Q: The target is a DUF4240 domain-containing protein from Micromonosporaceae, possibly just one domain of it, and the binder is a nanobody.

Target sequence: MEQDAFWRLIGTMGAEPDDEAIERLADELATRPASEIVAFADQLAFALHALDTRAHARAARARGDWFLYVRCAAVCAGRATYEQILAEPKKLRRFALRDAEPLLSVAPNAYERSAGAGWHHESPVSYESGSNIAGWGGPHEADRLPLWLRLLAFVLRPFFRNRPDPDEG

Starting nanobody sequence: EVQLVESGGGVVQPGGSLRLSCAASGSISGISLSAWYRQAPGKQRELVALIPSDGSTFSADSVKGRFTISRVNAKDTVYLQMNSLRPEDTALYYCYMRERVGYTYTTYWGQGTLVTVSS

Predicted complex (target, then binder):
Amino acid sequence: MEQDAFWRLIGTMGAEPDDEAIERLADELATRPASEIVAFADQLAFALHALDTRAHARAARARGDWFLYVRCAAVCAGRATYEQILAEPKKLRRFALRDAEPLLSVAPNAYERSAGAGWHHESPVSYESGSNIAGWGGPHEADRLPLWLRLLAFVLRPFFRNRPDPDEG
Amino acid sequence: EVQLVESGGGVVQPGGSLRLSCAASGSISGISLSAWYRQAPGKQRELVALIPSDGSTFSADSVKGRFTISRVNAKDTVYLQMNSLRPEDTALYYCYMRERVGYTYTTYWGQGTLVTVSS
């Protein structure tokens, strides 16, 4: 399933879906081959993982599982809104009271109905809060610096050399 | 059949404190989210505070720093500690719990407990 197809399916729910709209998306997805259901889960995981950053968590004033559910609501809002939030973390603030946890069950529900088997798929990335290490202050501050400081660090590379950070947490 | 029962509401002066309790009538070890909502007369129901299964918490800006949600892990009981109460906090307070079993969600609402803040 390509990104465009993923976002078209998301768009069928409306920007503020209720539980019934999310269930209807699972019904639609269940009419598709199991490979497309798996690909939907992977596209969702990538989208959620990309929002799993300290800047987005600070904007939402959320952490842990609530931060995950808020990120689900941002995905439900559709591609244009999602891309704005990805580029401008402060825009996640307006979703801080929105819970879309049921989005996480769309692919598993569709898969179990379509294939008649248990869901055991693991996507290439995790959507769990904190799992996007680079987004939370990776091993070096350069990953967190504003663009001009990152450009300066690039110019001064010979002085910094690659230093491992032994206290990765 | 699980039912949520709130308690701890009442009449209190501005600046006072109350502690709301919510207990489930049965075992719900699969709770993915517990929350308190409130509805003032003529207004829409709004989220006050929540606590997912991982124990992280969130509070609405209008109550942040004054209200604290907590849960007793050995019991299906959730609390809302309300400090520095204001007249605008006057509302019917509802307990909410979402249970997840596999990929199926069930939601439970309490009947509500009234909080009145008046001088």

How does this design sit?

A: Numbering runs sequentially along each chain, not by an antibody scheme. The binder's CDR2 lies against the target's Arg63, Asp65 and Trp66, while nearby framework residues reach the target's Arg61, Arg93 and Leu97. CDR3 follows the target from Asp99 to Glu112 and touches its Trp119, and CDR1 hydrogen bonds to its Glu101. All structures and outcomes here are computed, with no experiment to confirm them.

Q: With the start as the running best, what does Tyr105→Val in CDR3 do?

A: The tyrosine rests on the target's Glu101, Pro102 and Ser105, and hydrogen bonds to that serine. The mutant is predicted to bind far worse, with no reliable placement on the target. Valine probably lacks the reach to cover this helix surface, and its side chain cannot hydrogen bond.

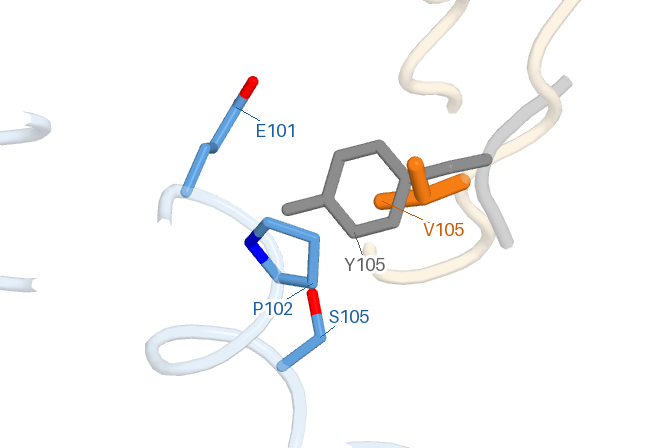
Tyr105→Val beside the target's Glu101, Pro102 and Ser105, with the old side chain gray, the new one orange and target residues blue. In every panel, a dashed line is a polar contact in that particular model; the text follows the consensus of the predictions, so the two can differ.

Q: What about Arg98→Gly, also in CDR3?

A: Arg98 forms salt bridges with the target's Asp99 and Glu101. The calculation strongly disfavors glycine and settles on no clear binding mode. The likely cost is leaving two acidic groups without their positive partner.

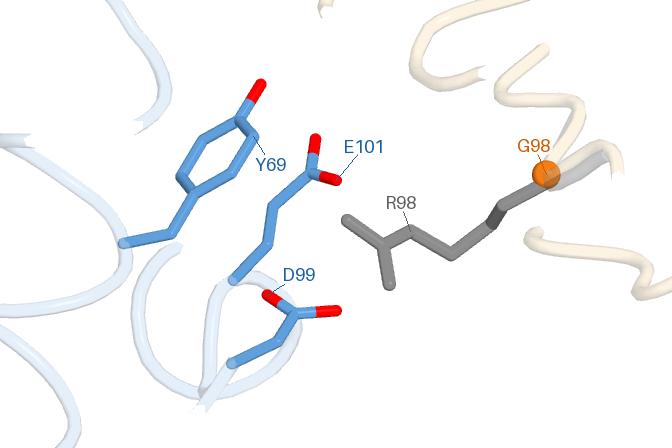
Arg98→Gly, overlaid on the earlier pose, with the target's Tyr69, Asp99 and Glu101.

Q: And Leu50→Phe in CDR2?

A: Leu50 sits against the target's Trp66. This mutation is expected to hurt badly, and the docking becomes uncertain. Phenylalanine is still hydrophobic, so its larger, rigid ring may simply not fit beside the tryptophan.

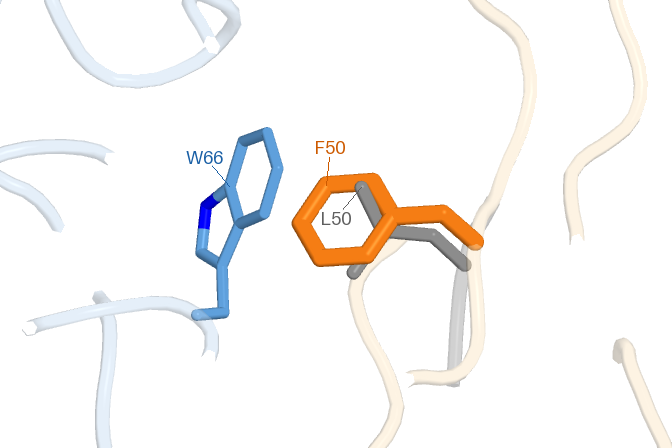
Leu50→Phe next to the target's Trp66.

Q: How does Ser32→Asn/Asp54→Leu/Phe58→Leu fare?

A: Ser32 hydrogen bonds to the target's Glu101. Asp54 bonds to the backbone of the target's Asp65, despite their like charges, and Phe58 lies against its Arg61, Trp66, Ala96 and Leu97. Predicted binding is far worse, without a trustworthy pose. Three contact sites change together, so none can be singled out.

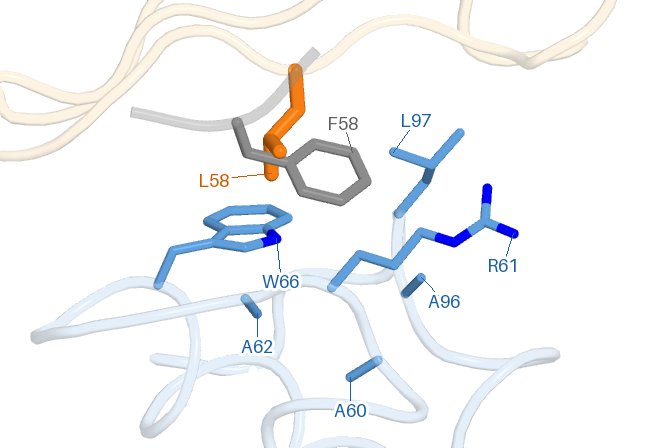
Phe58→Leu among the target's Arg61, Trp66, Ala96 and Leu97.

Q: What happens with Asp54→Asn/Phe58→Leu/Tyr103→Gly?

A: Besides the same two CDR2 residues, this replaces Tyr103, which covers the target's Ser105, Pro108, Glu112 and Trp119 and makes a backbone hydrogen bond to its Asn109. The mutant is heavily disfavored by the calculation and has no dependable pose. Removing an aromatic ring from each end of the interface could outweigh any relief of charge repulsion.

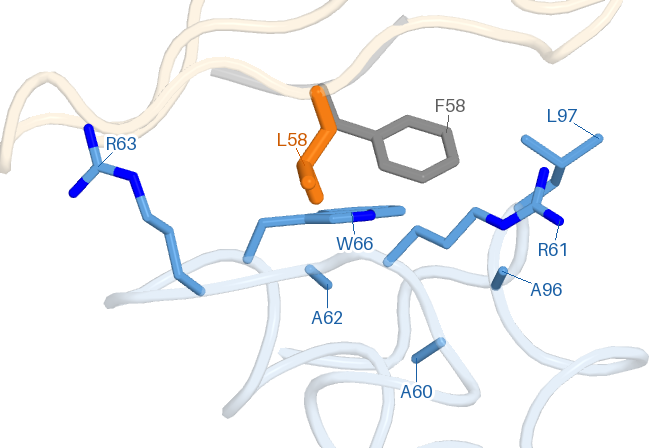
Phe58→Leu, superimposed on the earlier pose, near the target's Arg61, Trp66, Ala96 and Leu97.

Q: And Asp54→Glu/Thr57→Ile/Arg100→Ser?

A: Asp54 holds the target's Asp65 backbone, whereas Thr57 only grazes the target's Arg63, and Arg100 its Glu101 and Ser105. The combination is predicted to bind much worse, and its placement is unresolved. A longer acid at 54 might misplace the hydrogen bond, though losing a positive charge near Glu101 could also matter.

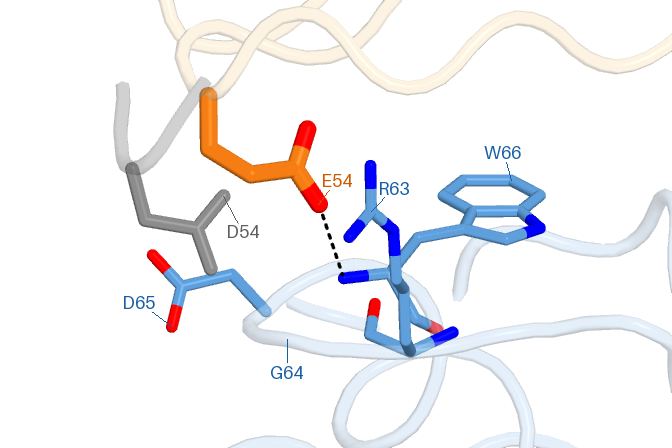
Asp54→Glu by the target's Arg63, Gly64, Asp65 and Trp66.

Q: What does Phe58→Leu/Tyr103→Asn do?

A: These rings cover the target's patches around Trp66 and Pro108, respectively. The pair is expected to hurt. Leu58 keeps only the target's Leu97, and Asn103 only its Pro108. Contacts shift elsewhere too: the binder's Leu33 gains the target's Trp66, but its Asp61 loses the salt bridge to the target's Arg61. Reduced coverage is the probable cause, though its division between the two mutations is unknown.

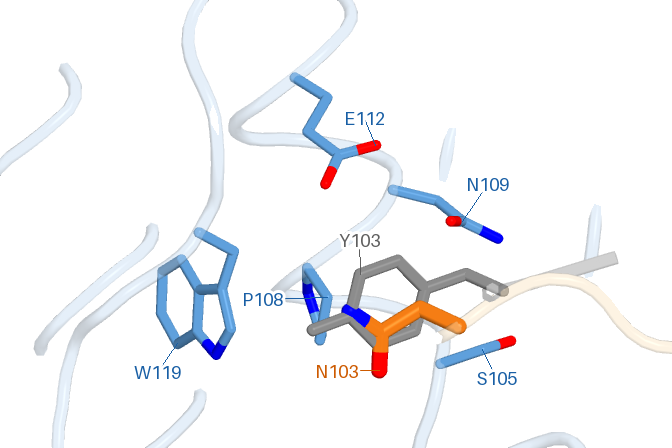
Tyr103→Asn with the target's Ser105, Pro108, Asn109, Glu112 and Trp119.

Q: What about Asp54→Tyr alone?

A: The aspartate bonds to the target's Asp65 backbone while sitting near its negative charge. With tyrosine, the binder is predicted to bind far worse and finds no convincing position. A short hydrogen-bonding side chain seems to matter more here than removing the repulsion, or the ring may be too bulky.

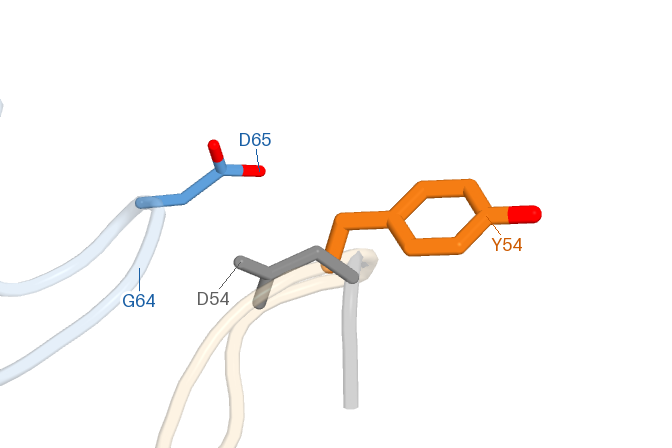
Asp54→Tyr, laid over the earlier pose, beside the target's Gly64 and Asp65.

Q: And Asp54→Tyr/Tyr105→Phe?

A: Asp54 has its backbone partner in the target's Asp65, and Tyr105 hydrogen bonds to the target's Ser105. The calculation strongly disfavors the pair, leaving the pose in doubt. Since Asp54→Tyr does that alone, this says little about the hydroxyl of Tyr105.

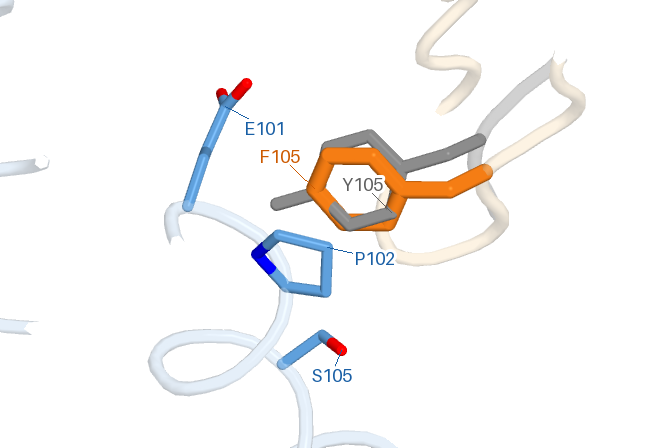
Tyr105→Phe against the target's Glu101, Pro102 and Ser105.

Q: How does Arg98→Pro come out?

A: The arginine bridges the target's Asp99 and Glu101. Proline is expected to hurt severely, with no credible complex emerging. Flexible glycine and rigid proline fare alike, which points to the missing arginine side chain as the shared cause.

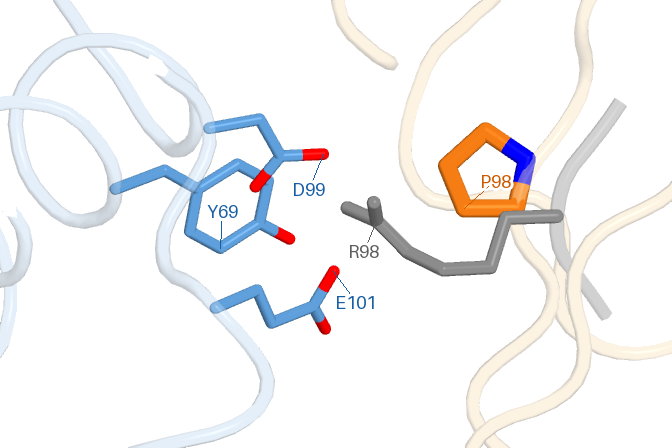
Arg98→Pro near the target's Tyr69, Asp99 and Glu101.

Q: What about Phe58→Met?

A: The ring contacts the target's Arg61, Trp66, Ala96 and Leu97. Predicted binding is about the same, so the start remains the running best. Methionine keeps all of these except Arg61. The binder's Leu33 picks up Trp66, while its Ser56 loses a bond to the target's Arg63 backbone. A long, flexible hydrophobic chain can apparently stand in for the ring.

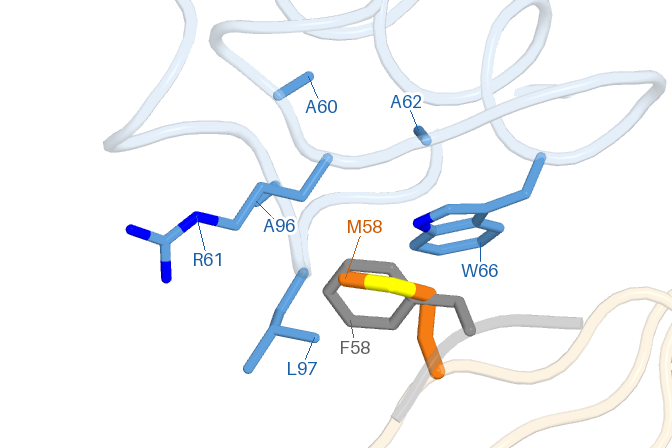
Phe58→Met among the target's Arg61, Trp66, Ala96 and Leu97.

Q: And Pro52→Ala in CDR2?

A: Pro52 nestles against the target's Asp65 and Trp66. The mutant is predicted to bind better and becomes the running best. Alanine keeps both contacts, and nearby binder residues gain others: Ser32 makes a backbone hydrogen bond to the target's Tyr69, Leu33 meets its Trp66, and Ser53 bonds to its Asp65. A smaller, less constrained residue may let CDR1 and CDR2 settle closer.

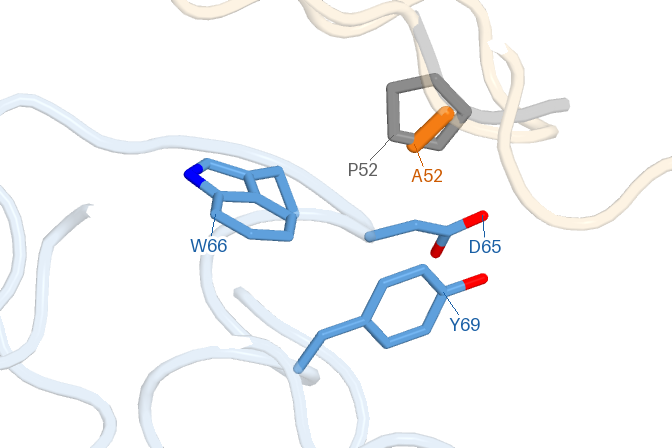
Pro52→Ala with the target's Asp65, Trp66 and Tyr69.

Q: With Ala52 carried forward, what does Ser32→Asp/Leu50→Pro/Asp54→Thr do?

A: Ser32 bonds to the target's Tyr69 and Glu101, Leu50 touches its Trp66, and Asp54 lies on its Gly64 and Asp65, bonding to the latter. The calculation disfavors this by a wide margin and gives no firm pose. An acid facing Glu101, a proline distorting the strand and an altered bond to Asp65 are all plausible causes.

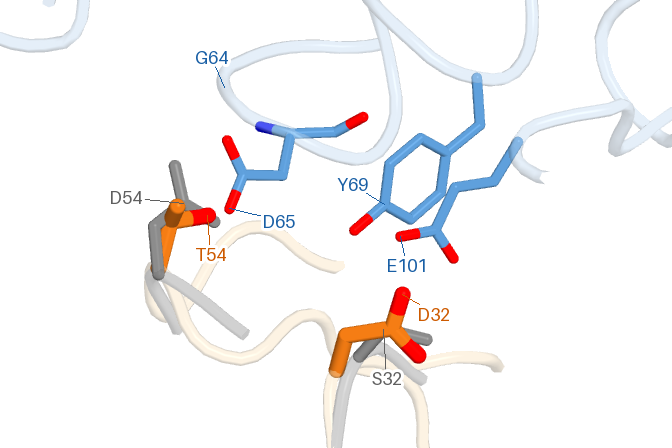
Asp54→Thr and Ser32→Asp, overlaid on the earlier pose, with the target's Gly64, Asp65, Tyr69 and Glu101.

Q: And Ser32→Asn by itself?

A: The serine links the target's Tyr69 and Glu101. This mutant is predicted to bind far worse. Asn32 keeps the Glu101 bond but loses Tyr69, the binder's Ala52 leaves the target's Asp65 and Trp66, and its Asp54 leaves the target's Gly64. These changes do not clearly account for so large a drop.

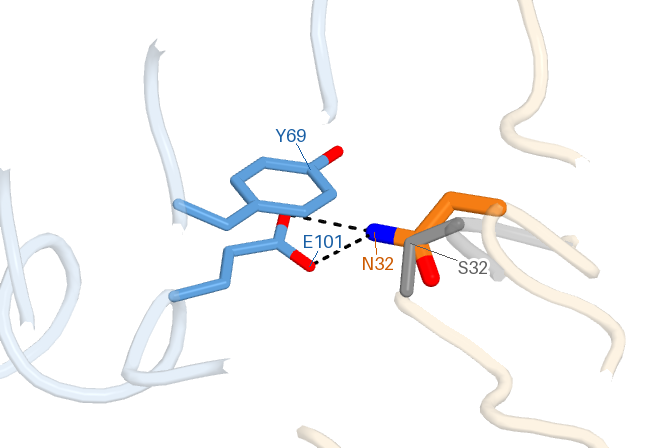
Ser32→Asn by the target's Tyr69 and Glu101.

Q: What about Asp54→His/Tyr103→Arg?

A: Asp54 holds the target's Gly64 and Asp65, and Tyr103 spreads over the patch around the target's Pro108, Glu112 and Trp119. The pair is expected to hurt greatly, and no reliable arrangement appears. Both replacements could in principle complement nearby acids, so shape may count for more than charge at one or both sites.

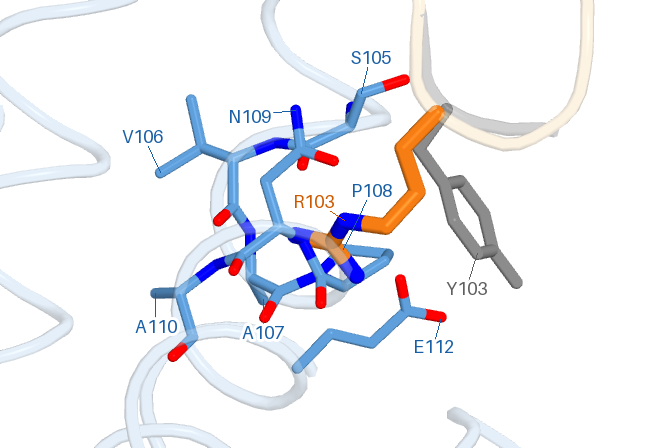
Tyr103→Arg, superimposed on the earlier pose, near the target's Ser105, Pro108, Asn109 and Glu112.

Q: How does Ser32→Arg/Arg100→Lys fare?

A: Ser32 bonds to the target's Tyr69 and Glu101, and in the running best Arg100 forms a salt bridge with that glutamate. The calculation favors this mutant, making it the running best. Arg32 takes over the bridge, while Lys100 only brushes the target's Glu101 and Ser105. The binder's Arg98 gains a bridge to the target's Asp19, and its Tyr103 a hydrogen bond to the target's Glu112.

Arg32 gives up the Tyr69 bond and Ala52 loses its contacts, just as with Asn32. The new polar pairings may compensate, but neither mutation can be credited alone.

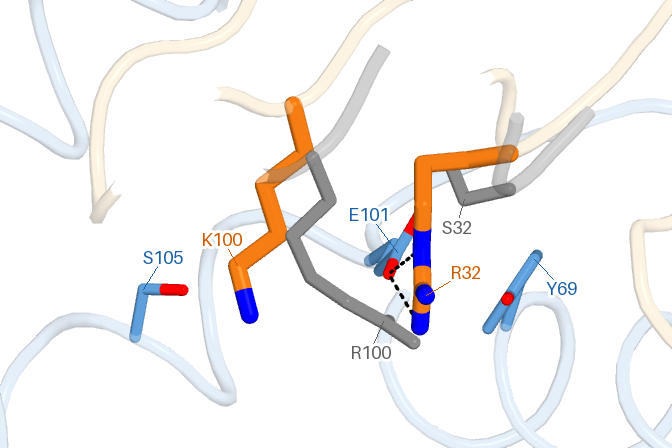
Ser32→Arg and Arg100→Lys with the target's Tyr69, Glu101 and Ser105.

Q: On that background, what about Leu33→Tyr/Tyr105→Leu?

A: Leu33 touches the target's Trp66, and Tyr105 lies along its Glu101, Pro102 and Ser105. Predicted binding is much worse, with the pose undetermined. Leucine, like valine, lacks the ring and hydroxyl at 105, which may be enough, though Tyr33 could also crowd the tryptophan.

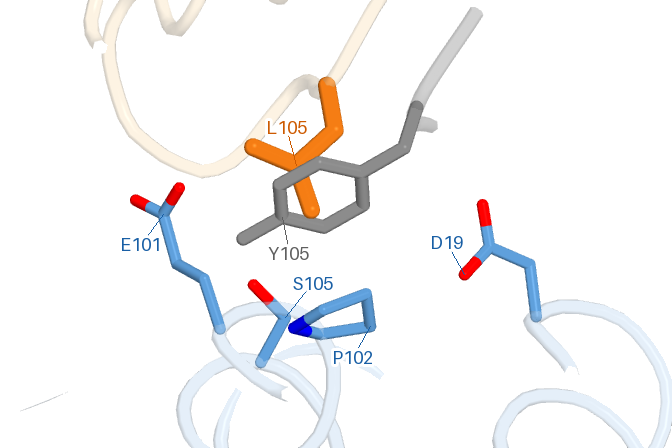
Tyr105→Leu near the target's Asp19, Glu101, Pro102 and Ser105.

Q: And Arg32→Ser/Leu50→Val/Ser53→Arg?

A: Arg32 pairs with the target's Glu101, Leu50 rests on its Trp66, and Ser53 bonds to its Asp65. The mutant is predicted to bind better and becomes the running best. The restored Ser32 bonds to Tyr69 and Glu101 again, Val50 keeps Trp66, and Arg53 only skims the target's Asp65 and Tyr69. The binder's Ala52 regains Asp65 and Trp66 and its Leu33 reaches Tyr69, while the recent bonds to the target's Asp19 and Glu112 disappear. A snugger fit around Trp66 and Tyr69 may explain the gain, but the three contributions cannot be separated.

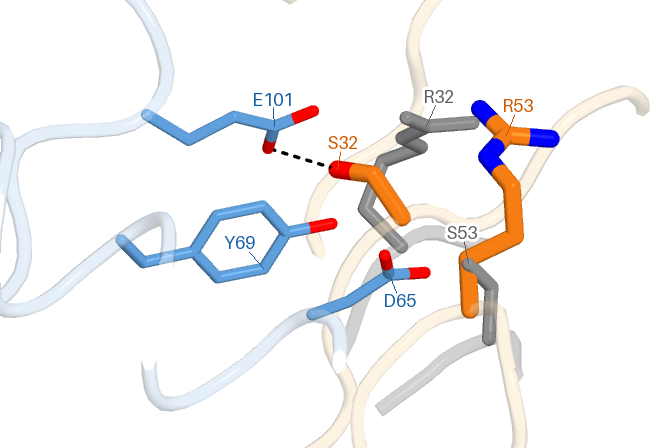
Arg32→Ser and Ser53→Arg with the target's Asp65, Tyr69 and Glu101.

Q: Which design is best overall?

A: That last one, which carries Leu50→Val/Pro52→Ala/Ser53→Arg/Arg100→Lys relative to the start. It is predicted to bind far better than the starting design, with a confidently modelled interface.

Its sequence: EVQLVESGGGVVQPGGSLRLSCAASGSISGISLSAWYRQAPGKQRELVAVIARDGSTFSADSVKGRFTISRVNAKDTVYLQMNSLRPEDTALYYCYMREKVGYTYTTYWGQGTLVTVSS

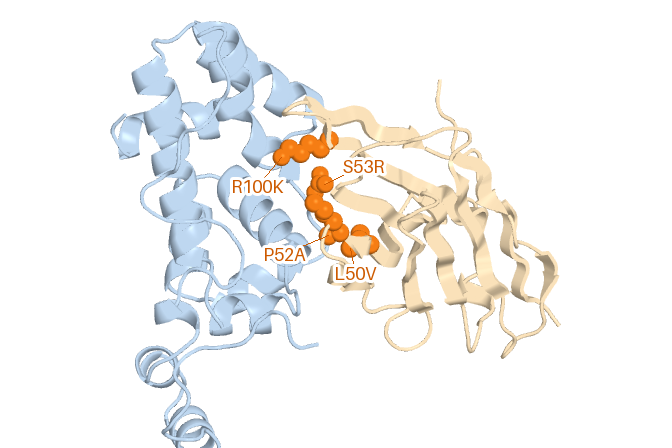
The whole final complex, with the target pale blue, the binder pale orange and side chains that differ from the start as orange spheres.

Q: So what does this target want from a binder?

A: Around the target's Trp66 and Tyr69, the predictions favor compact hydrophobic side chains: the binder's Leu33, Val50 and Ala52, of which only the alanine shows its benefit in isolation. Binder position 58 suits a large hydrophobe, phenylalanine or methionine, spanning the target's Trp66, Ala96 and Leu97. They also favor keeping the binder's Asp54 on the target's Asp65 backbone, despite the like charges.

On the CDR3 side, they favor Arg98 facing the target's Asp99 and Glu101, and Tyr105 along the target's helix at Pro102 and Ser105. Tyr103 appears worth keeping over the target's Pro108 and Trp119, although it only changes alongside other residues. Binder position 32 suits serine, or arginine in the company of Lys100.

The clearest things the predictions advise against are an aromatic ring like phenylalanine at binder position 50 or tyrosine at 54, asparagine at 32, valine at 105, and losing the arginine at 98.